Researcher: The target is a DNA glycosylase AlkZ-like family protein from an unclassified Streptomyces, possibly just one domain of it.

Target sequence: MALQAQQPASPYLALWNRLADFDPAGLDAAFTDHAVVKATLMRLTLHAVHAEDHAVFREAMHPVIRASRLGSRFTASGLTAEDAEKLVPGLLEFADRPRTTAECEAWLGERLGARPAPGAWWGLRQFTPLLHAPTAPPWSFGHRPSYIAPRTGPPR

Starting minibinder: HRLRRRARRIFRQMKALSESYVRENGNAPDPDSPEARRAFARFMRRFLRLFEEYQRVRREMRQ

Folding the sequences together gives this model.
């Protein structure tokens, strides 16, 4: 299987540092609906990143992803992990169609009753298994991502 | 039936591995720490091995 990087551990350490900022380069040509989803977490081969496989990977790795965001930037936002967990169901409902970062931040402000602190959205988006929505042609997940809730969950 | 149960078992093993990693290493480990890097590398190797097994089972289910 070709899922392992050419160097045993280095690419995965780099991925760790970029979990929330992962650029889905390399999947643009295969992305037409939600059957092949760009991973926000890591670089995978195209045949390894079907929507179902991504959902399983994302959910199973969620504790690690979530914990990576519980540093000083997130705690300085004033949100607790408990607060973020309570917001997840509503955020998934809000993102039933593509939502821009600005729309998500406005939604969060309405829920909090105040403009969110700088680290609030940065942290919250990793408590929620949101996908990057495709941009207009050329098809890419460029520097201004939109977010959508996944249509496919892991097998029950 | 048996393949679906195996896939679910592998998924639970992957999630348990993630939870164990977090218990051992805490929140927001320092990415510049050699110890933290080694712990994450060990975790990722095990996690990806399980994920590859999961993918093999899923391919068998489609046949």

Modeller: Nothing here is measured in a lab; every structure and outcome is a computed prediction.

Researcher: What does p.Ser18Tyr do in the binder's first helix?

Modeller: The variant ranks far lower than the starting design. Ser18 hydrogen-bonds to the backbone of target Ala60 and rests against target Pro63. With tyrosine, no reliable binding pose emerges, probably because the ring is too large for so close an approach.

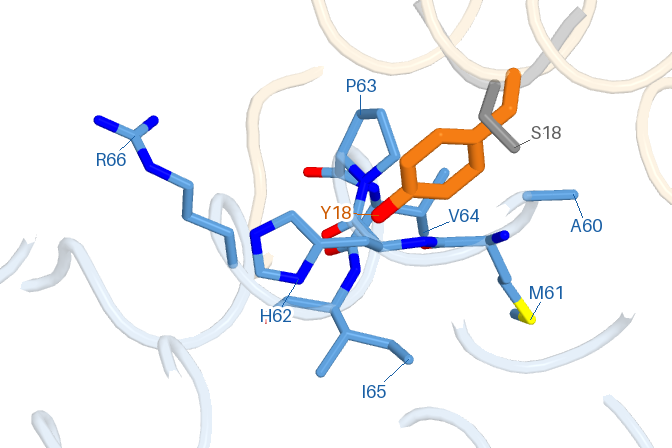
The p.Ser18Tyr variant laid onto the earlier pose near target Ala60 and Pro63, with the old side chain gray, the new one orange and target residues blue. The close-ups each come from a single predicted structure, whose polar contacts are dashed; some don't hold up in repeat predictions, and the text doesn't count them.

Researcher: And p.Phe40Asp, in the second helix?

Modeller: Predicted affinity is higher, making this the current lead. Phe40 lay against target Met61, whereas Asp40 forms a salt bridge with target Arg43. The pose shifts, and the binder's loop loses its contacts with target Ala67 and Leu70, as does binder Tyr54 with target Pro155. The new charge pair plausibly outweighs those losses.

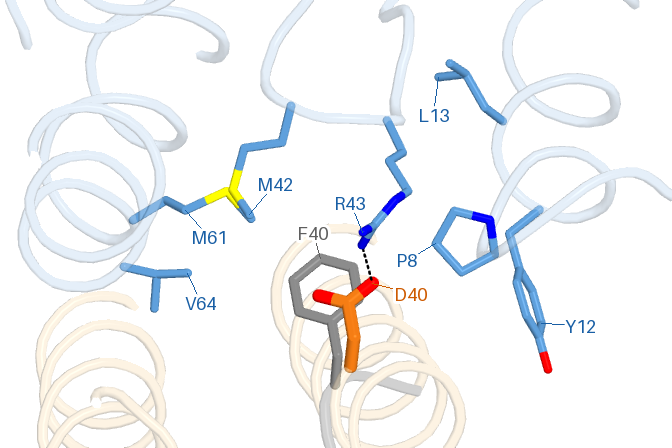
The p.Phe40Asp edit with target Arg43 and Met61.

Researcher: Keeping Asp40, what about p.Lys15Tyr + p.Glu19Leu + p.Pro29Glu + p.Gln55Met?

Modeller: Computed binding goes up, and all four edits enter the current lead. Tyr15 keeps the lysine's contact with target Ala60 and adds Pro63, which Leu19 touches just as the glutamate did. Met55 retains the glutamine's contact with target Asp53 and also reaches target Leu15. Loop position 29 makes no lasting contact either way, and binder Arg62 loses a salt bridge to target Glu52. Greasier side chains on nonpolar surface may explain the gain, but no single edit can be credited.

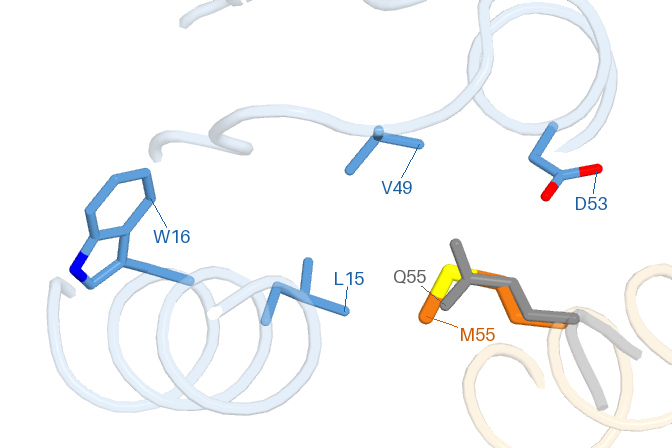
The p.Gln55Met edit with target Leu15 and Asp53.

Researcher: How does p.Arg37Trp + p.Met44Leu + p.Phe47Glu + p.Met55Trp fare?

Modeller: It is far inferior by the score, with no dependable pose. Arg37 had no stable contact, but Met44 touched target Leu44 and Met61, Met55 touched target Leu15 and Asp53, and Phe47 covered target Phe57, Ala60 and Met61. Putting a charge on that last, hydrophobic patch is a likely cost, though the edits cannot be separated.

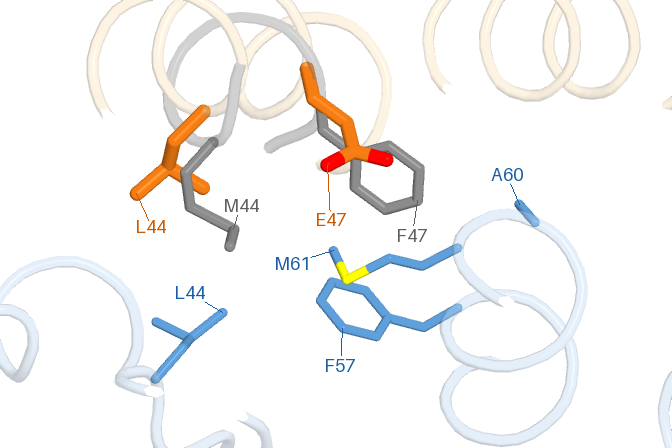
The p.Phe47Glu and p.Met44Leu edits laid onto the earlier pose, with target Leu44, Phe57, Ala60 and Met61.

Researcher: What happens with p.Met14Ile?

Modeller: Predicted affinity is much lower. In the first helix, Ile14 keeps methionine's contact with target Ala60 and adds Phe57. However, binder Met44 loses target Met61, and binder Phe47 loses target Ala60. The stiffer, branched side chain may disturb how its neighbours fit.

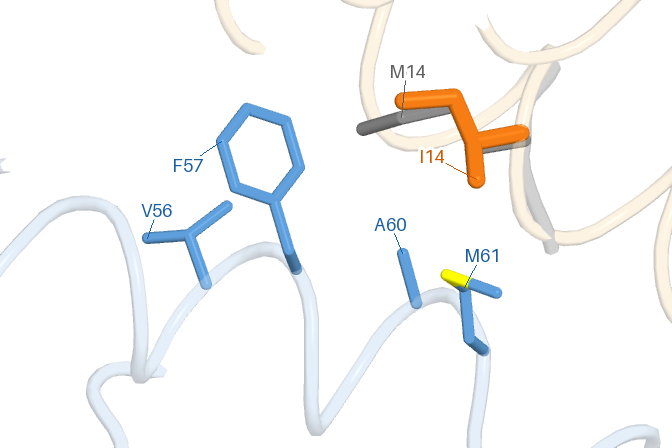
The p.Met14Ile edit with target Phe57, Ala60 and Met61.

Researcher: And p.Glu52Arg, in the second helix?

Modeller: Computed binding goes down sharply. Binder Glu52 only grazes target Arg18, and the arginine replacing it finds no lasting partner. Bringing two positive charges close could hurt, but the contacts do not explain so large a drop.

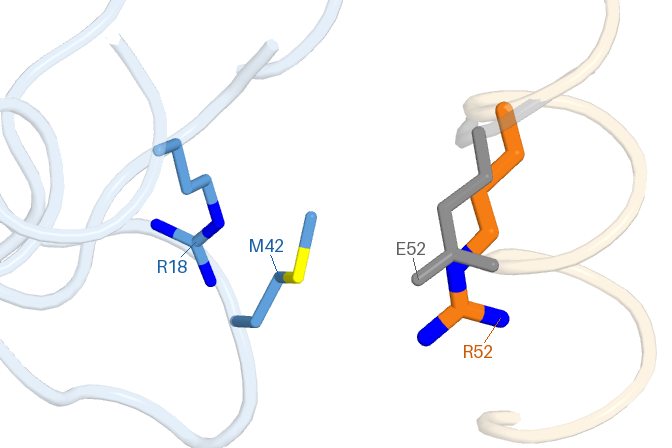
The p.Glu52Arg edit with target Arg18 and Met42.

Researcher: What about p.Phe11Trp + p.Tyr15His + p.Phe47Trp + p.Tyr54Leu?

Modeller: That variant ranks lower. Trp11 keeps target Val56, Glu59 and Ala60 and adds a hydrogen bond to the Val56 backbone. His15 preserves the tyrosine's contacts, Trp47 additionally reaches target Met42, and Leu54 trades target Asp53 and Val56 for Phe57. The pose moves, breaking binder Asp40's salt bridge and parting binder Phe51 from target Asp53. The added contacts apparently do not repay that rearrangement.

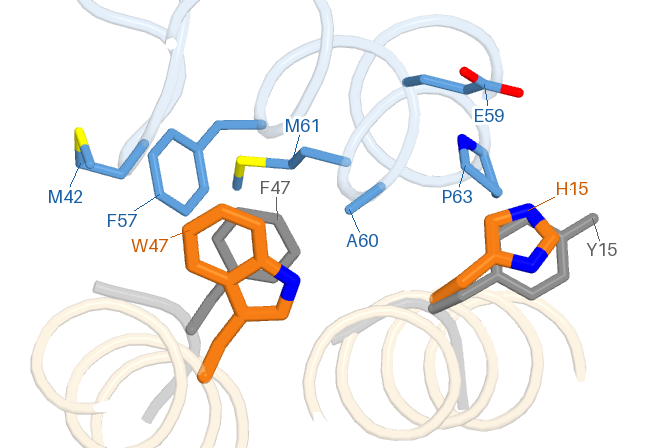
The p.Phe47Trp and p.Tyr15His edits with target Met42, Phe57, Ala60, Met61 and Pro63.

Researcher: How about p.Arg8Val + p.Phe11Trp + p.Val22Ala + p.Glu52Asp?

Modeller: It is inferior by the score. Val8 gives up a faint contact with target Arg156, Trp11 touches the same residues as the phenylalanine, and Asp52 brushes target Met1 instead of Arg18. Where Val22 spanned target Pro63, Val64 and Ala67, alanine reaches only Pro63. That lost hydrophobic cover is a plausible cause, though it is not isolated.

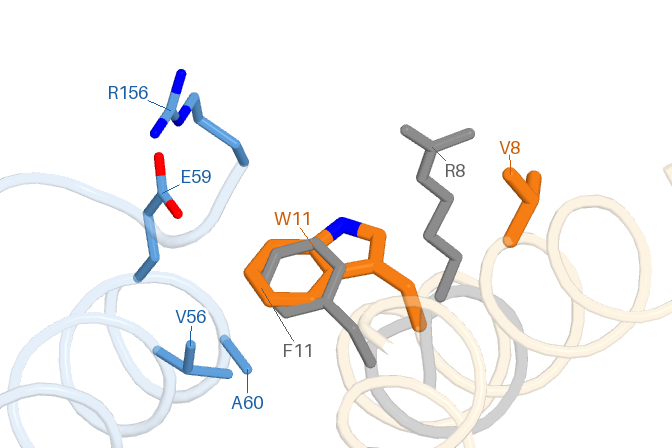
The p.Phe11Trp and p.Arg8Val edits with target Val56, Glu59, Ala60 and Arg156.

Researcher: What comes of p.Phe11Lys + p.Tyr21Phe + p.Phe47Lys + p.Tyr54Phe?

Modeller: Predicted affinity is far lower, and the binder finds no convincing placement. Tyr21, on target Val64, and Tyr54, on target Asp53 and Val56, lose only a hydroxyl each. The lysines are likelier culprits, since they put charges where two rings met the largely nonpolar face around target Ala60.

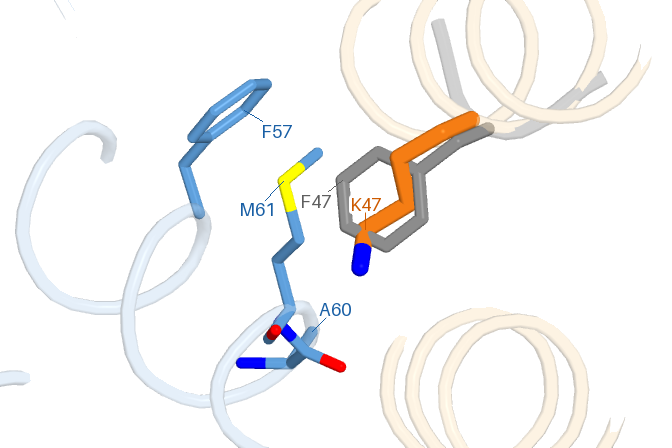
The p.Phe47Lys edit laid onto the earlier pose, with target Phe57, Ala60 and Met61.

Researcher: And p.Ser18Glu?

Modeller: It ranks far below the current lead, without a trustworthy pose. Like tyrosine, glutamate is larger than serine. Both results suggest there is little room where Ser18 bonds to the backbone of target Ala60.

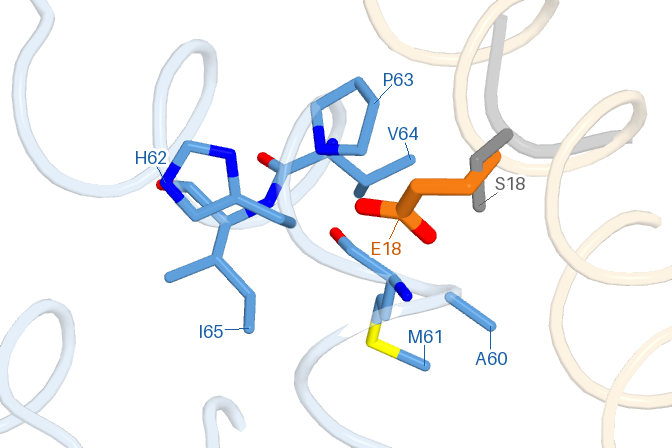
The p.Ser18Glu variant laid onto the earlier pose, with target Ala60 and Pro63.

Researcher: What does p.Phe11Asn + p.Phe51Trp + p.Glu52Trp + p.Arg62Glu give?

Modeller: A steep fall in computed binding, and no reliable pose. Asn11 removes the ring on target Val56, Glu59 and Ala60, Trp51 enlarges the one on target Asp53 and Phe57, and Trp52 adds bulk near target Arg18. Arg62 touched target His50 and paired with target Asp53, which glutamate would tend to repel. Any of these could contribute.

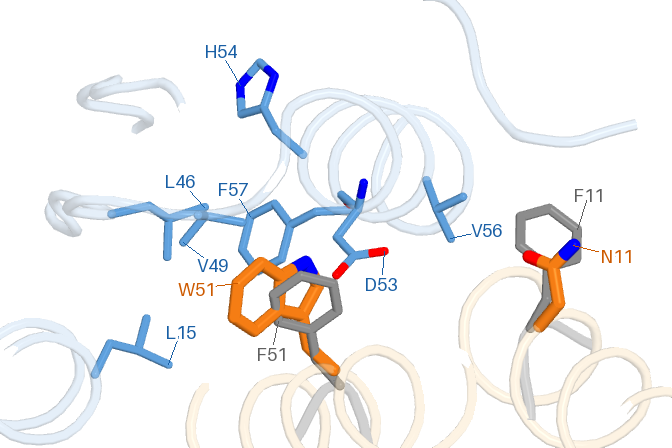
The p.Phe11Asn and p.Phe51Trp edits laid onto the earlier pose, with target Asp53, Val56 and Phe57.

Researcher: What about p.Pro31Leu, in the binder's loop?

Modeller: Predicted affinity is about the same, so the current lead keeps its proline. Pro31 had no persistent contact, while Leu31 meets target Arg43 and binder Glu29 now touches target Ser68. These peripheral contacts seem to add little.

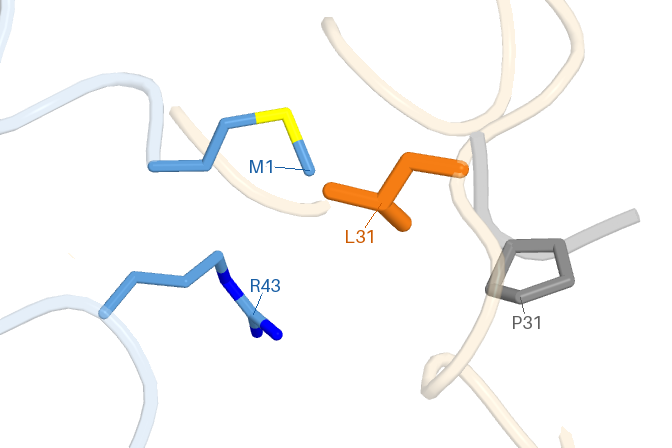
The p.Pro31Leu edit, with the old binder laid onto the new pose beside target Met1 and Arg43.

Researcher: And p.Arg4Gln + p.Tyr54Phe + p.Met55Ala + p.Arg58Ser?

Modeller: The variant is markedly inferior by the score. Arg58 formed salt bridges with target Glu52 and Asp53 and lay against target Pro155; serine keeps none of this. Phe54 holds target Val56 but loses Asp53, while Ala55 loses target Leu15 and scarcely reaches Asp53. Gln4 drops a marginal contact with target Arg156. The pose shifts, and together the edits appear to loosen the hold on the target's acidic patch.

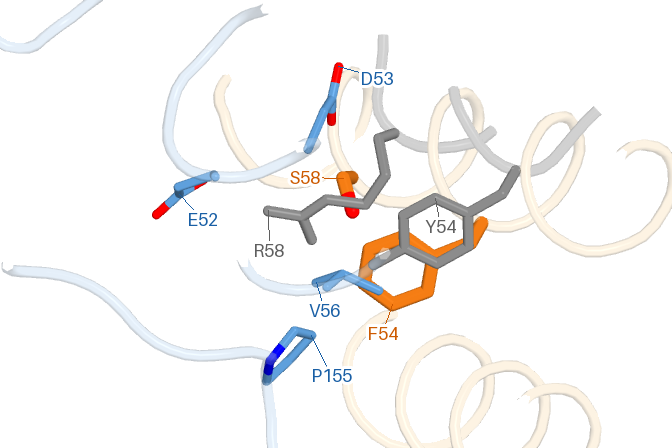
The p.Tyr54Phe and p.Arg58Ser edits with target Glu52, Asp53, Val56 and Pro155.

Researcher: How does p.Tyr21Ser + p.Phe47Leu + p.Glu52Gln + p.Met55Leu compare?

Modeller: It ranks much lower. Ser21 hardly reaches target Val64, Leu47 keeps target Phe57 and Met61 but loses Ala60, Gln52 loses the light touch on target Arg18, and Leu55 swaps target Leu15 for Val49. In the shifted pose, binder Arg62 pairs with target Glu52, but binder Asp40 separates from target Arg43. Thinner packing and that broken bridge may share the blame.

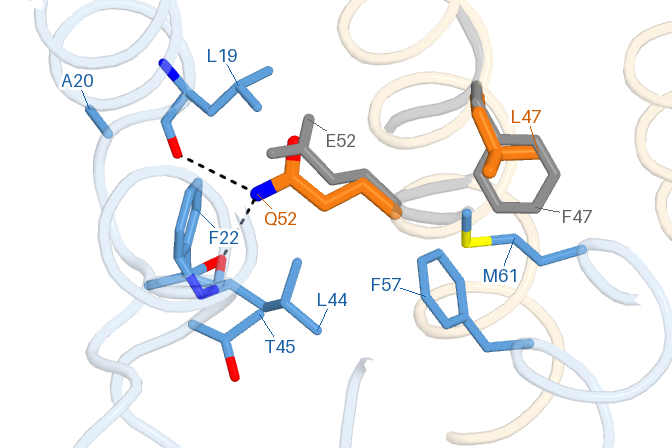
The p.Phe47Leu and p.Glu52Gln edits, with the old binder laid onto the new pose near target Leu44, Phe57 and Met61.

Researcher: What does p.Tyr54Ile do?

Modeller: Computed binding goes down a long way. Isoleucine keeps target Val56 but loses Asp53, and binder Arg58 moves from target Pro155 to Val56. Leucine and phenylalanine here also lost Asp53, alongside other edits, so tyrosine's length and polar tip may be what suits this site.

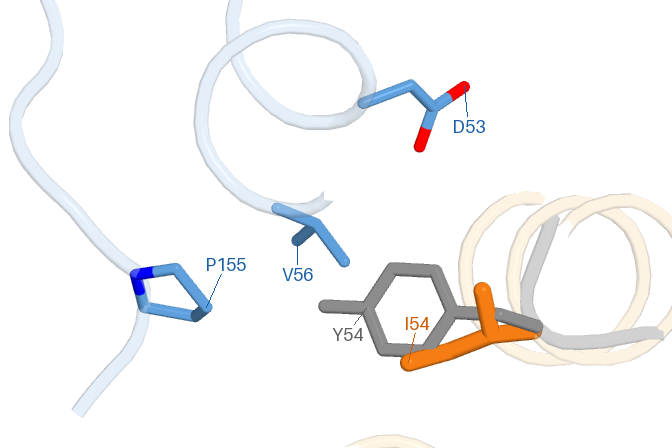
The p.Tyr54Ile edit with target Asp53, Val56 and Pro155.

Researcher: And p.Leu48Met, in the second helix?

Modeller: It ranks about level with the current lead and is not carried forward. Methionine keeps leucine's contact with target Leu44 and adds target Leu15, while binder Arg62 gains a salt bridge to target Glu52. Either hydrophobic side chain seems adequate.

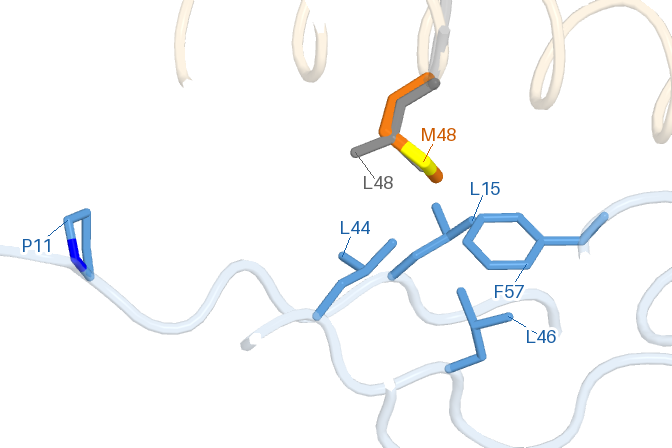
The p.Leu48Met edit with target Leu15 and Leu44.

Researcher: What about p.Phe47Tyr?

Modeller: Predicted affinity is far lower, with no credible pose. The only addition is a hydroxyl, which would probably be crowded or lack a hydrogen-bond partner among target Phe57, Ala60 and Met61. Every variant altering Phe47 fares worse, although only this one isolates the position.

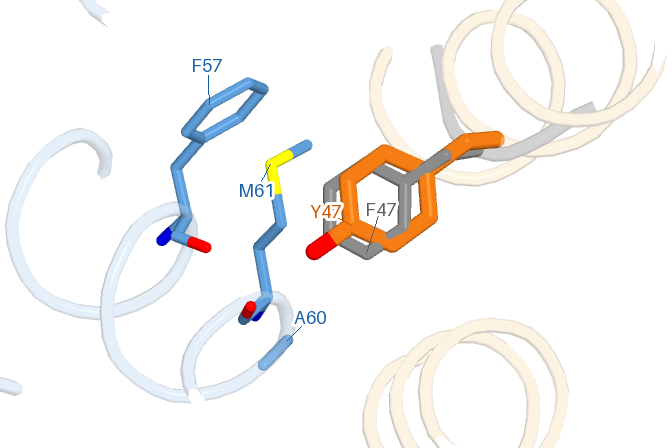
The p.Phe47Tyr variant laid onto the earlier pose, with target Phe57, Ala60 and Met61.

Researcher: Which design is best overall?

Modeller: The one carrying p.Lys15Tyr + p.Glu19Leu + p.Pro29Glu + p.Phe40Asp + p.Gln55Met. It ranks far higher than the start, and its interface is confidently predicted.

Final sequence: HRLRRRARRIFRQMYALSLSYVRENGNAEDPDSPEARRADARFMRRFLRLFEEYMRVRREMRQ

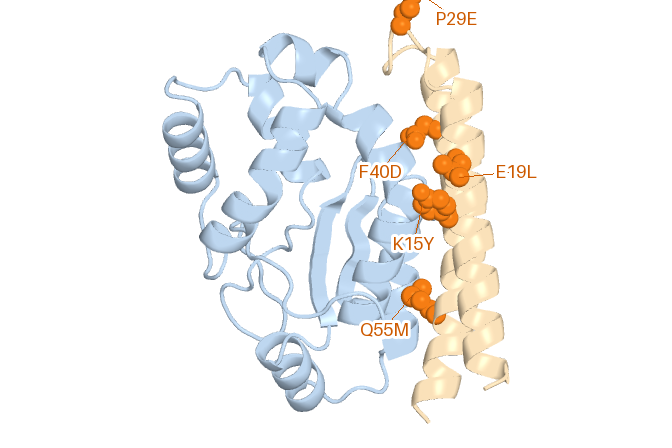
The whole final complex, with the target pale blue, the binder pale orange and side chains that differ from the start as orange spheres.

Researcher: So what does this target want from a binder?

Modeller: The predictions favor close hydrophobic cover of the target helix from Val56 to Ala67. On the binder, that means phenylalanines at 11, 43, 47 and 51, flexible Met14, and Tyr15, Leu19, Tyr21 and Val22, with a small Ser18 bonding to the target backbone. Binder Met44, Met55 and leucine or methionine at 48 extend the cover to target Leu44 and Leu15.

Around that core they favor matched charges: binder Asp40 against target Arg43, and binder Arg58 and Arg62 at the target's Glu52 and Asp53 patch, with binder Tyr54 alongside. They disfavor bulk at binder position 18, polar groups at 47, isoleucine at 14 or 54, and arginine at 52. Extra contacts bring no predicted benefit when they displace the existing fit.